Designing a nanobody against a Thermofilum nucleotidyltransferase domain

The target is a polymerase beta nucleotidyltransferase domain-containing protein from Thermofilum sp.

Target sequence: MDREILKIIRNSILDVAERYNIEIDRIILFGSRARGDHREDSDWDILIIVRDFYGKRVLDDFWLDVKRKLVGEGIISEILVVDREKYERYRHLTGFVYYWAEKEGILVT

Starting nanobody, numbered sequentially along the chain: QVKLQQSGGGLVQPGGSLRLSCAASESILNLDATGWYRQAPGNQRELVATIFKDGSLYYADSVKGRFTISRDNAKNTVYLQMNNLEPGDTAVYYCNLLKENPSHGLDEYWGQGTQVTVSS

Predicted complex (target, then binder):
């Protein structure tokens, strides 16, 4: 079940990214579902690392369309998008989700 | 738009002290991190110290025990107290304020920079 939902999440993200000409670097599941301490109704916490900074407006629109596509699949999600440069710059700071996604996350692609 | 005004800095002898200030034009209570970076000529900008929203602290190994970061939320100001300064601390110091944004990562706000020079 979780593998099928992750496949839907992955394919949805890749489909939207193609429409925006965005290159995906990595997709990471994090949070309770990655740790294995989730409830059945827990959100899907997803970090999307994109290759470049495509601009605030482009990334905001991409994020929204990913959220909308997942809602259409019946998936309640928390989607975070970051470019690789910002991820690398701040991934060592324990106060940010990037640290925990790298430490505890599961690579979806 | 958040604006940052840095103050402090200057020329100091080895072993001396300086306090840097960074005043924000808006409340810092909702920011996810506030901190200080430095950049010496020919080098990349490097992290010095960070204070997170929950009050937890980070210090680079090179400054531990000598530098103290703090904030005054009522004044929307972040401070860096630098003691026992060494020539290797010579750099332009930048304050940095960060707010997480789910759709494009982080909103970053940078101060104008202030020169700290430790005479050799």
């Amino acid at each position: 079940m979780d593998r099928e939902i992750l496949k839907i999440i992955r394919n949805s993200i890749l489909d939207v990214a193609e429409r925006y000409n965005i290159e995906i670097d990595r997709i990471i599941l994090f949070g309770s579902r990655a740790r294995g301490d989730h409830r059945e109704d827990s959100d899907w916490d997803i970090l999307i690392i994109v290759r470049d900074f495509y601009g605030k407006r482009v990334l905001d629109d991409f994020w929204l369309d990913v959220k909308r596509k997942l809602v259409g699949e019946g998936i309640i999600s928390e989607i975070l998008v970051v470019d690789r440069e910002k991820y690398e710059r701040y991934r060592h700071l324990t106060g940010f989700v990037y640290y925990w996604a790298e430490k505890e996350g599961i690579l979806v692609t | 738009q958040v604006k940052l005004q840095q103050s402090g800095g200057g020329l100091v002898q080895p072993g001396g002290s300086l306090r840097l200030s960074c005043a924000a034009s808006e409340s810092i209570l909702n920011l996810d991190a506030t901190g200080w970076y430095r950049q010496a000529p020919g080098n990349q900008r490097e992290l010095v110290a960070t204070i997170f929203k929950d009050g937890s602290l980070y210090y680079a190994d090179s400054v531990k025990g000598r530098f103290t970061i703090s904030r005054d939320n009522a004044k929307n100001t972040v401070y860096l107290q630098m003691n026992n300064l060494e020539p290797g601390d010579t750099a332009v110091y930048y304050c940095n304020l960060l707010k997480e944004n789910p759709s494009h990562g982080l909103d970053e706000y940078w101060g104008q920079g202030t020169q700290v020079t430790v005479s050799s």

All structures and binding changes here are computed predictions, not laboratory observations.

Binder Asp107, in CDR3, forms a salt bridge with target Lys56. What happens with glycine in place of Asp107?

Result: The modelled interaction gets weaker. Gly107 makes no lasting contact, and binder Glu100 comes away from target Phe96. Losing the charge pair probably matters, and glycine may also loosen the loop. The starting nanobody remains the parent sequence, on which the next mutant is built.

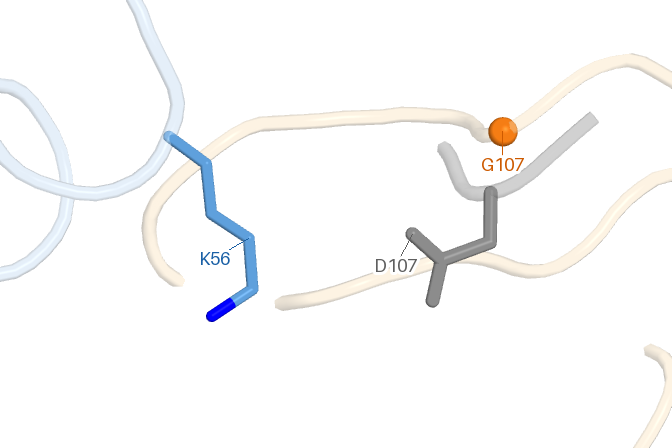
Glycine in place of Asp107 near target Lys56, with the old side chain gray, the new residue orange and target residues blue. The close-ups each come from a single predicted structure, whose polar contacts are dashed; some don't hold up in repeat predictions, and the text doesn't count them.

Binder Gly105, also in CDR3, makes a backbone-to-backbone hydrogen bond with Val81 in a target strand. How does aspartate in place of Gly105 fare?

Result: This mutant's modelled interaction is weaker, and its position on the target is uncertain. With the backbones so close, there may be little room for a side chain.

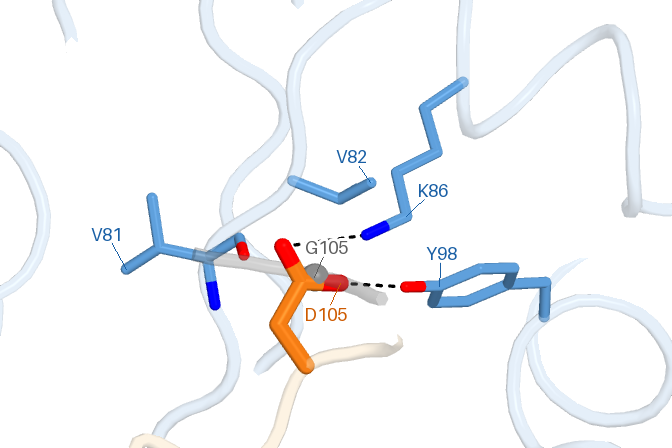
Aspartate in place of Gly105, with target Val81, Val82, Lys86 and Tyr98.

Ser103 of CDR3 hydrogen-bonds to target Asp60 and lies against both it and Trp63, on a helix. What does asparagine in place of Ser103 do?

Result: It makes the modelled interaction much weaker, and no reliable pose emerges. Asparagine can donate hydrogen bonds too, but this spot probably suits the size and reach of serine's hydroxyl.

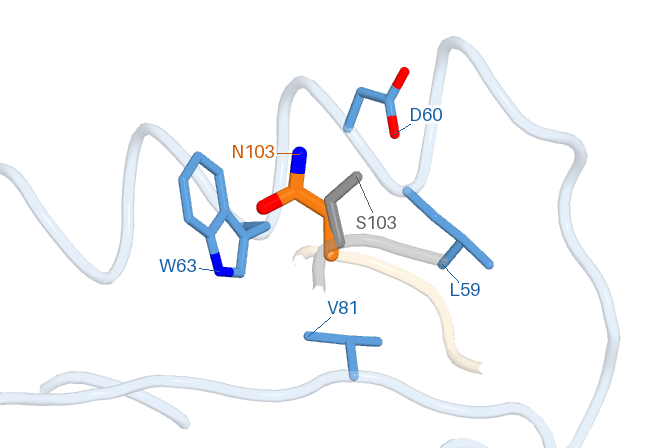
Asparagine in place of Ser103, overlaid on the parent's pose, with target Leu59, Asp60, Trp63 and Val81.

Binder Tyr58, in CDR2, has no consistent contact with the target. What follows from glutamate in place of Tyr58?

Result: The modelled interaction gets stronger. Glu58 rests against target Leu93 and hydrogen-bonds to both the backbone and side chain of target Thr94. Its long, flexible arm seems to bring a carboxylate within reach of this loop's donors. The edit joins the parent sequence.

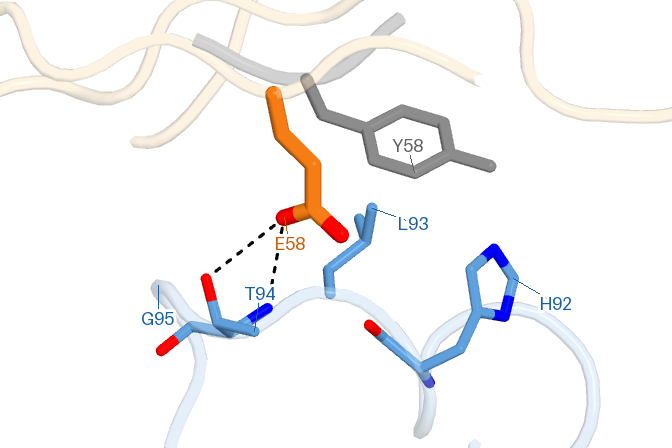
Glutamate in place of Tyr58, with target His92, Leu93, Thr94 and Gly95.

Glu100 of CDR3 lies against target Phe96. How does the complex respond to leucine in place of Glu100?

Result: A stronger modelled interaction follows, and the edit is carried forward. Leu100 touches target Phe96 and Tyr98, and the backbone of binder Gly105 gains a hydrogen bond to that tyrosine. Binder Leu106 leaves target Phe96 and trades its hydrogen bond to target Lys86 for packing. A hydrocarbon side chain likely suits these rings better than a charge.

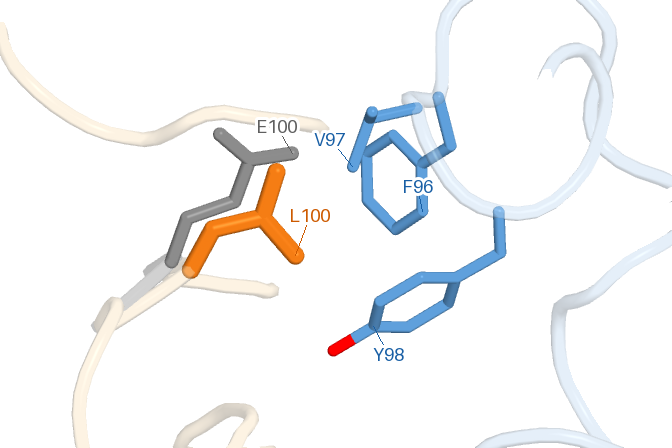
Leucine in place of Glu100, with target Phe96, Val97 and Tyr98.

His104 of CDR3 touches target Lys56 and Leu59 and hydrogen-bonds to target Asp60. What about tyrosine in place of His104?

Result: The modelled interaction weakens. Tyr104 touches all three residues but lacks the hydrogen bond, and binder Pro102 loses its hold on target Trp63 and Val81. The larger ring may shift the loop while missing the bond histidine supplied.

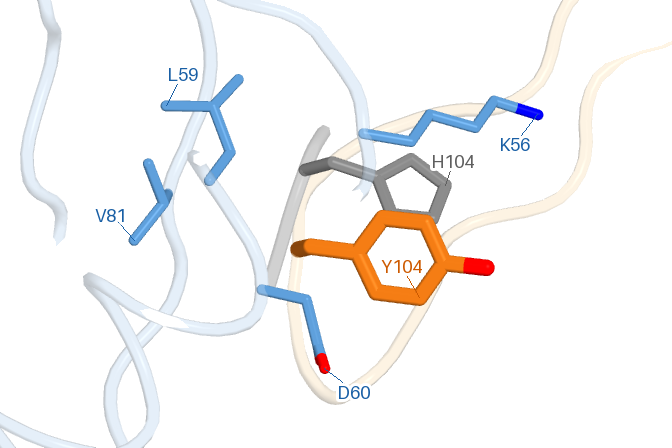
Tyrosine in place of His104, with target Lys56, Leu59, Asp60 and Val81.

Ala33 of CDR1 touches target Phe96, while Glu108 of CDR3 forms a salt bridge with target Arg89 and both touches and hydrogen-bonds to target Tyr90. What comes of phenylalanine in place of Ala33 together with valine in place of Glu108?

Result: The modelled interaction becomes far weaker. Phe33 meets target Leu93 instead, Val108 keeps only the packing against target Tyr90, and binder Glu58 loses its bond to the target Thr94 backbone. Crowding, lost polar bonds or both could be responsible.

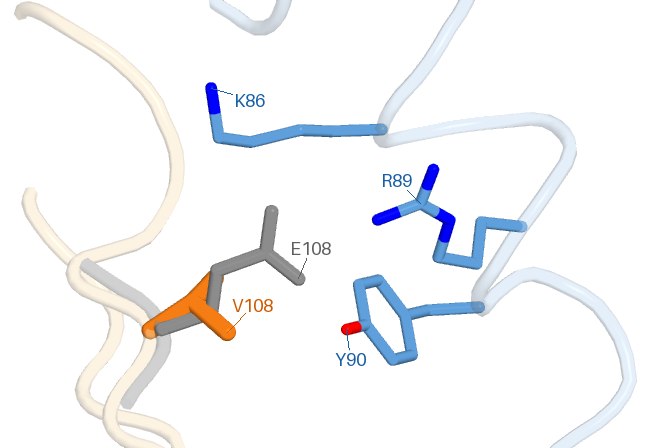
Valine in place of Glu108, with target Lys86, Arg89 and Tyr90.

Asp32 of CDR1 sits against target Phe96, and binder Glu58 holds target Thr94 through hydrogen bonds. How does a mutant with leucine in place of Asp32 and aspartate in place of Glu58 compare?

Result: Its modelled interaction is much weaker. Leu32 still touches target Phe96, but binder Leu100 leaves both aromatic rings, and Asp58 only grazes the target loop from His92 to Thr94. Aspartate may be too short, though either edit could contribute.

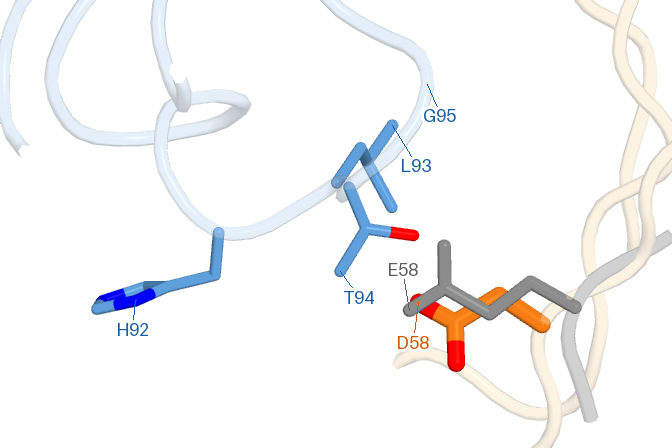
Aspartate in place of Glu58, with target His92, Leu93, Thr94 and Gly95.

Binder Leu100 nestles against target Phe96 and Tyr98. What is the effect of aspartate in place of Leu100?

Result: The modelled interaction gets weaker. Asp100 has no stable contact, and binder Gly105 loses its bond to target Tyr98. Leucine has now outdone both acidic residues here, which suggests a preference for a nonpolar side chain.

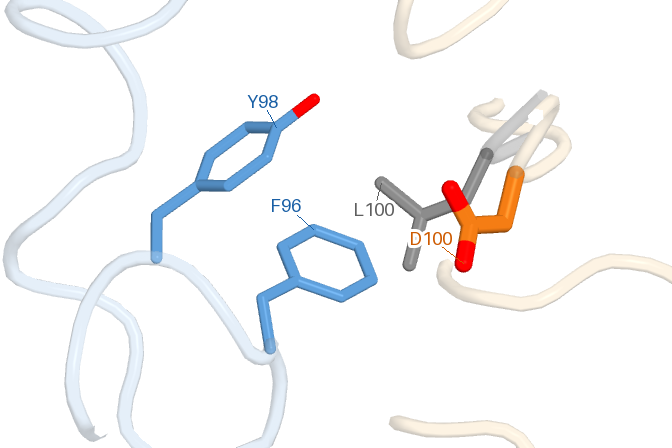
Aspartate in place of Leu100, with target Phe96 and Tyr98.

Pro102 of CDR3 leans on target Trp63 and shares a backbone hydrogen bond with target Val81. What happens with arginine in place of Pro102?

Result: The modelled interaction is about the same, and the parent sequence keeps proline. Arg102 preserves both contacts, probably because the bond needs only backbone and arginine's hydrocarbon stem can lie against tryptophan.

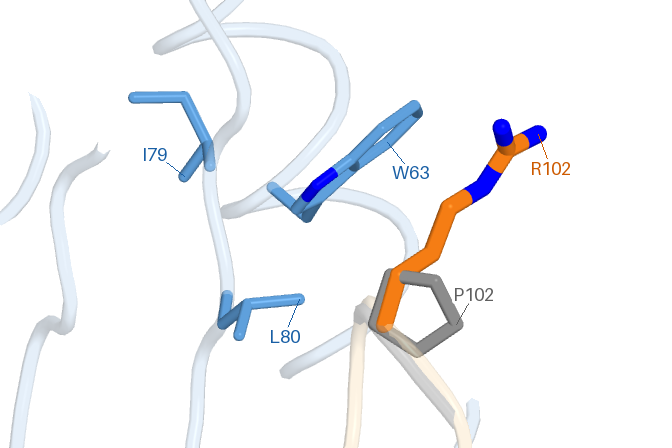
Arginine in place of Pro102, with target Trp63, Ile79 and Leu80.

Binder Ser103 offers its hydroxyl to target Asp60, next to target Trp63. How does valine in place of Ser103 fare?

Result: Here the modelled interaction weakens. Val103 touches both residues but cannot make the side-chain hydrogen bond, and binder Pro102 slips off target Trp63. Taken with asparagine, this suggests the site needs both small size and a donor.

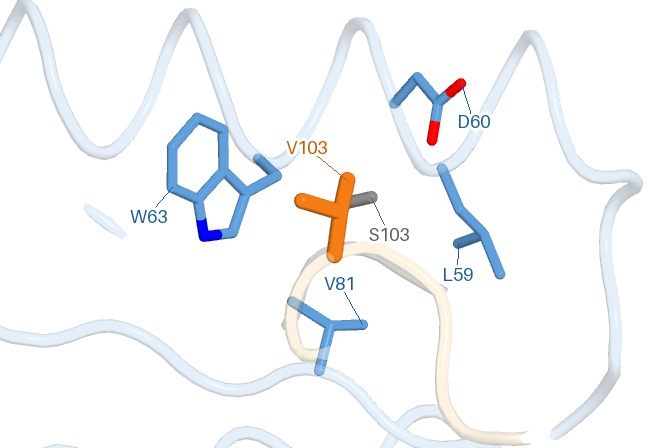
Valine in place of Ser103, with target Leu59, Asp60, Trp63 and Val81.

With binder Pro102 still against target Trp63 and bonded to the target Val81 backbone, what does valine in place of Pro102 do?

Result: It leaves the modelled interaction essentially unchanged and is not adopted. Val102 retains both contacts and also reaches target Leu80. The position appears tolerant as long as the backbone bond survives.

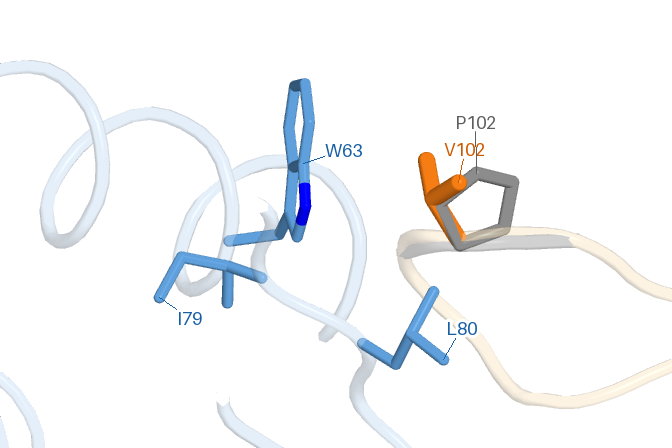
Valine in place of Pro102, with target Trp63, Ile79 and Leu80.

Asn96 of CDR3 just brushes target Tyr90, and binder His104 bonds to target Asp60 beside Lys56 and Leu59. What follows from leucine in place of Asn96 plus glutamate in place of His104?

Result: The pair gives a weaker modelled interaction. Leu96 settles against target Tyr90, and Glu104 touches target Phe53 and forms a salt bridge with target Lys56. However, the bond to target Asp60 goes, and binder Ala33, Phe52 and Leu98 all leave target Phe96. These losses may outweigh the gains, but neither edit can be singled out.

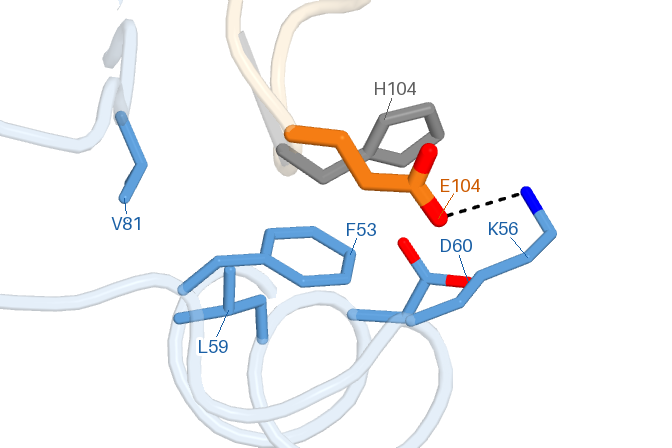
Glutamate in place of His104, with target Phe53, Lys56, Leu59, Asp60 and Val81.

Binder Glu58 hydrogen-bonds to target Thr94, while binder Asn96 sits at the fringe of target Tyr90. What about lysine in place of Glu58 with tyrosine in place of Asn96?

Result: The modelled interaction gets much weaker. Lys58 scarcely reaches target Thr94, Tyr96 finds no steady partner, and binder Ala33 and Phe52 lose target Phe96. Lysine cannot accept hydrogen bonds as glutamate does, which may explain part of the drop, but the tyrosine could also matter.

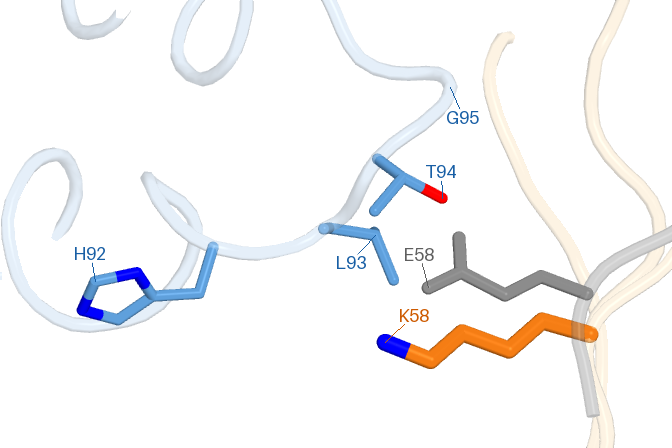
Lysine in place of Glu58, with target His92, Leu93, Thr94 and Gly95.

Binder Asp32 borders the ring of target Phe96. How does the complex respond to tyrosine in place of Asp32?

Result: A far weaker modelled interaction results. Tyr32 touches target Phe96 and hydrogen-bonds to the target Val97 backbone, yet binder Leu100 loses target Phe96 and Tyr98. The mutant containing Leu32 showed the same loss, so a bulkier, less polar residue here may displace Leu100.

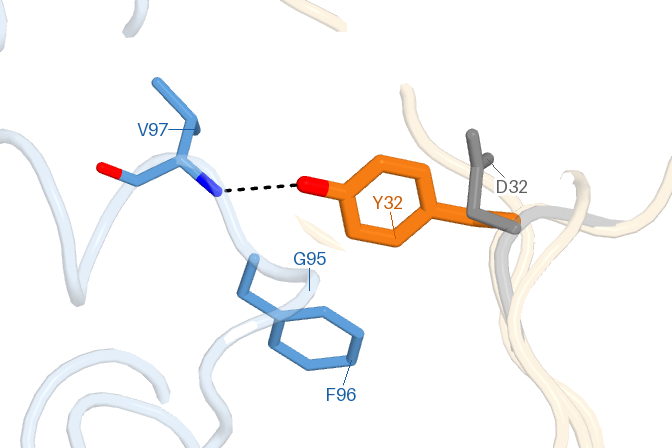
Tyrosine in place of Asp32, with target Gly95, Phe96 and Val97.

Phe52 of CDR2 covers target Leu93, Gly95 and Phe96, and Asn101 of CDR3 lightly touches target Asp60 and Val81. What comes of tyrosine in place of Phe52 together with histidine in place of Asn101?

Result: The modelled interaction gets stronger, and both edits are kept. Tyr52 retains the packing and adds hydrogen bonds to the backbone of target Thr94 and Gly95, while His101 only skims target Val81. The binder's framework residues Tyr37 and Leu47 also engage target His92. The added hydroxyl is a plausible cause, though the edits were not tested separately.

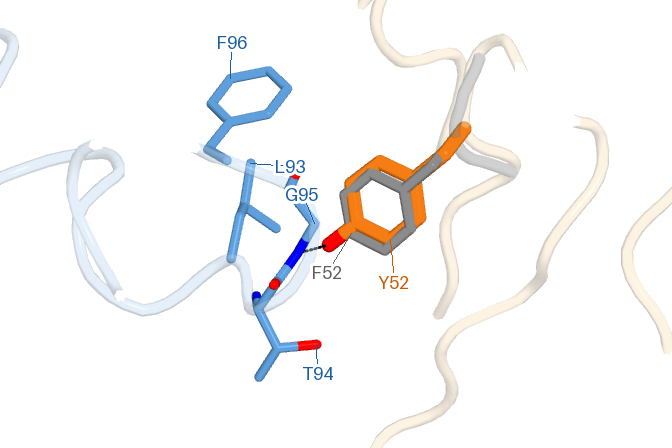
Tyrosine in place of Phe52, with target Leu93, Thr94, Gly95 and Phe96.

The best design overall carries Tyr52, Glu58, Leu100 and His101. Its modelled interaction is much stronger than the starting nanobody's, and its interface is predicted with confidence.

Final sequence: QVKLQQSGGGLVQPGGSLRLSCAASESILNLDATGWYRQAPGNQRELVATIYKDGSLEYADSVKGRFTISRDNAKNTVYLQMNNLEPGDTAVYYCNLLKLHPSHGLDEYWGQGTQVTVSS

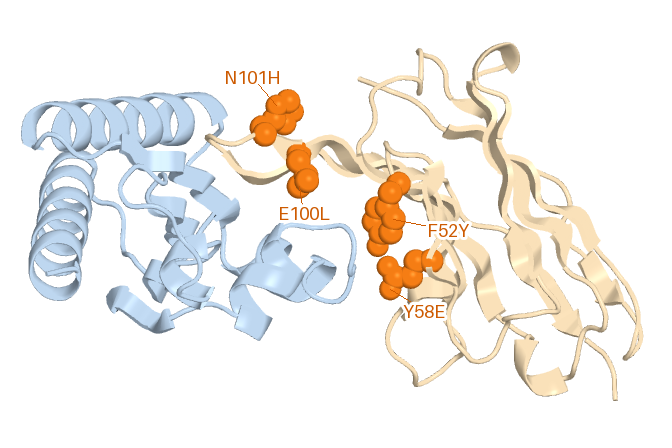
The whole final complex, with the target pale blue, the binder pale orange and side chains that differ from the start as orange spheres.

What does this target want from a binder? Along the target loop from His92 to Phe96, the predictions favor packing combined with hydrogen bonds: glutamate at binder position 58 and probably tyrosine at 52, supported by framework Tyr37 and Leu47. Against the rings of target Tyr90, Phe96 and Tyr98, they favor nonpolar side chains, supplied by binder Leu98, Leu100 and Leu106.

Near target Asp60 and Val81, they favor serine at binder position 103, histidine at 104 and glycine at 105, while 102 accepts proline, arginine or valine. They also favor keeping binder Asp107, which starts out paired with target Lys56, and probably binder Glu108, which ends up paired with target Lys86 and Arg89.

The predictions argue against an acid at binder position 100 or 105, against giving up hydrogen bonds to target Asp60 or Thr94, and against bulk at binder position 32 and possibly 33. They do not favor new contacts that come at the cost of existing packing around target Phe96.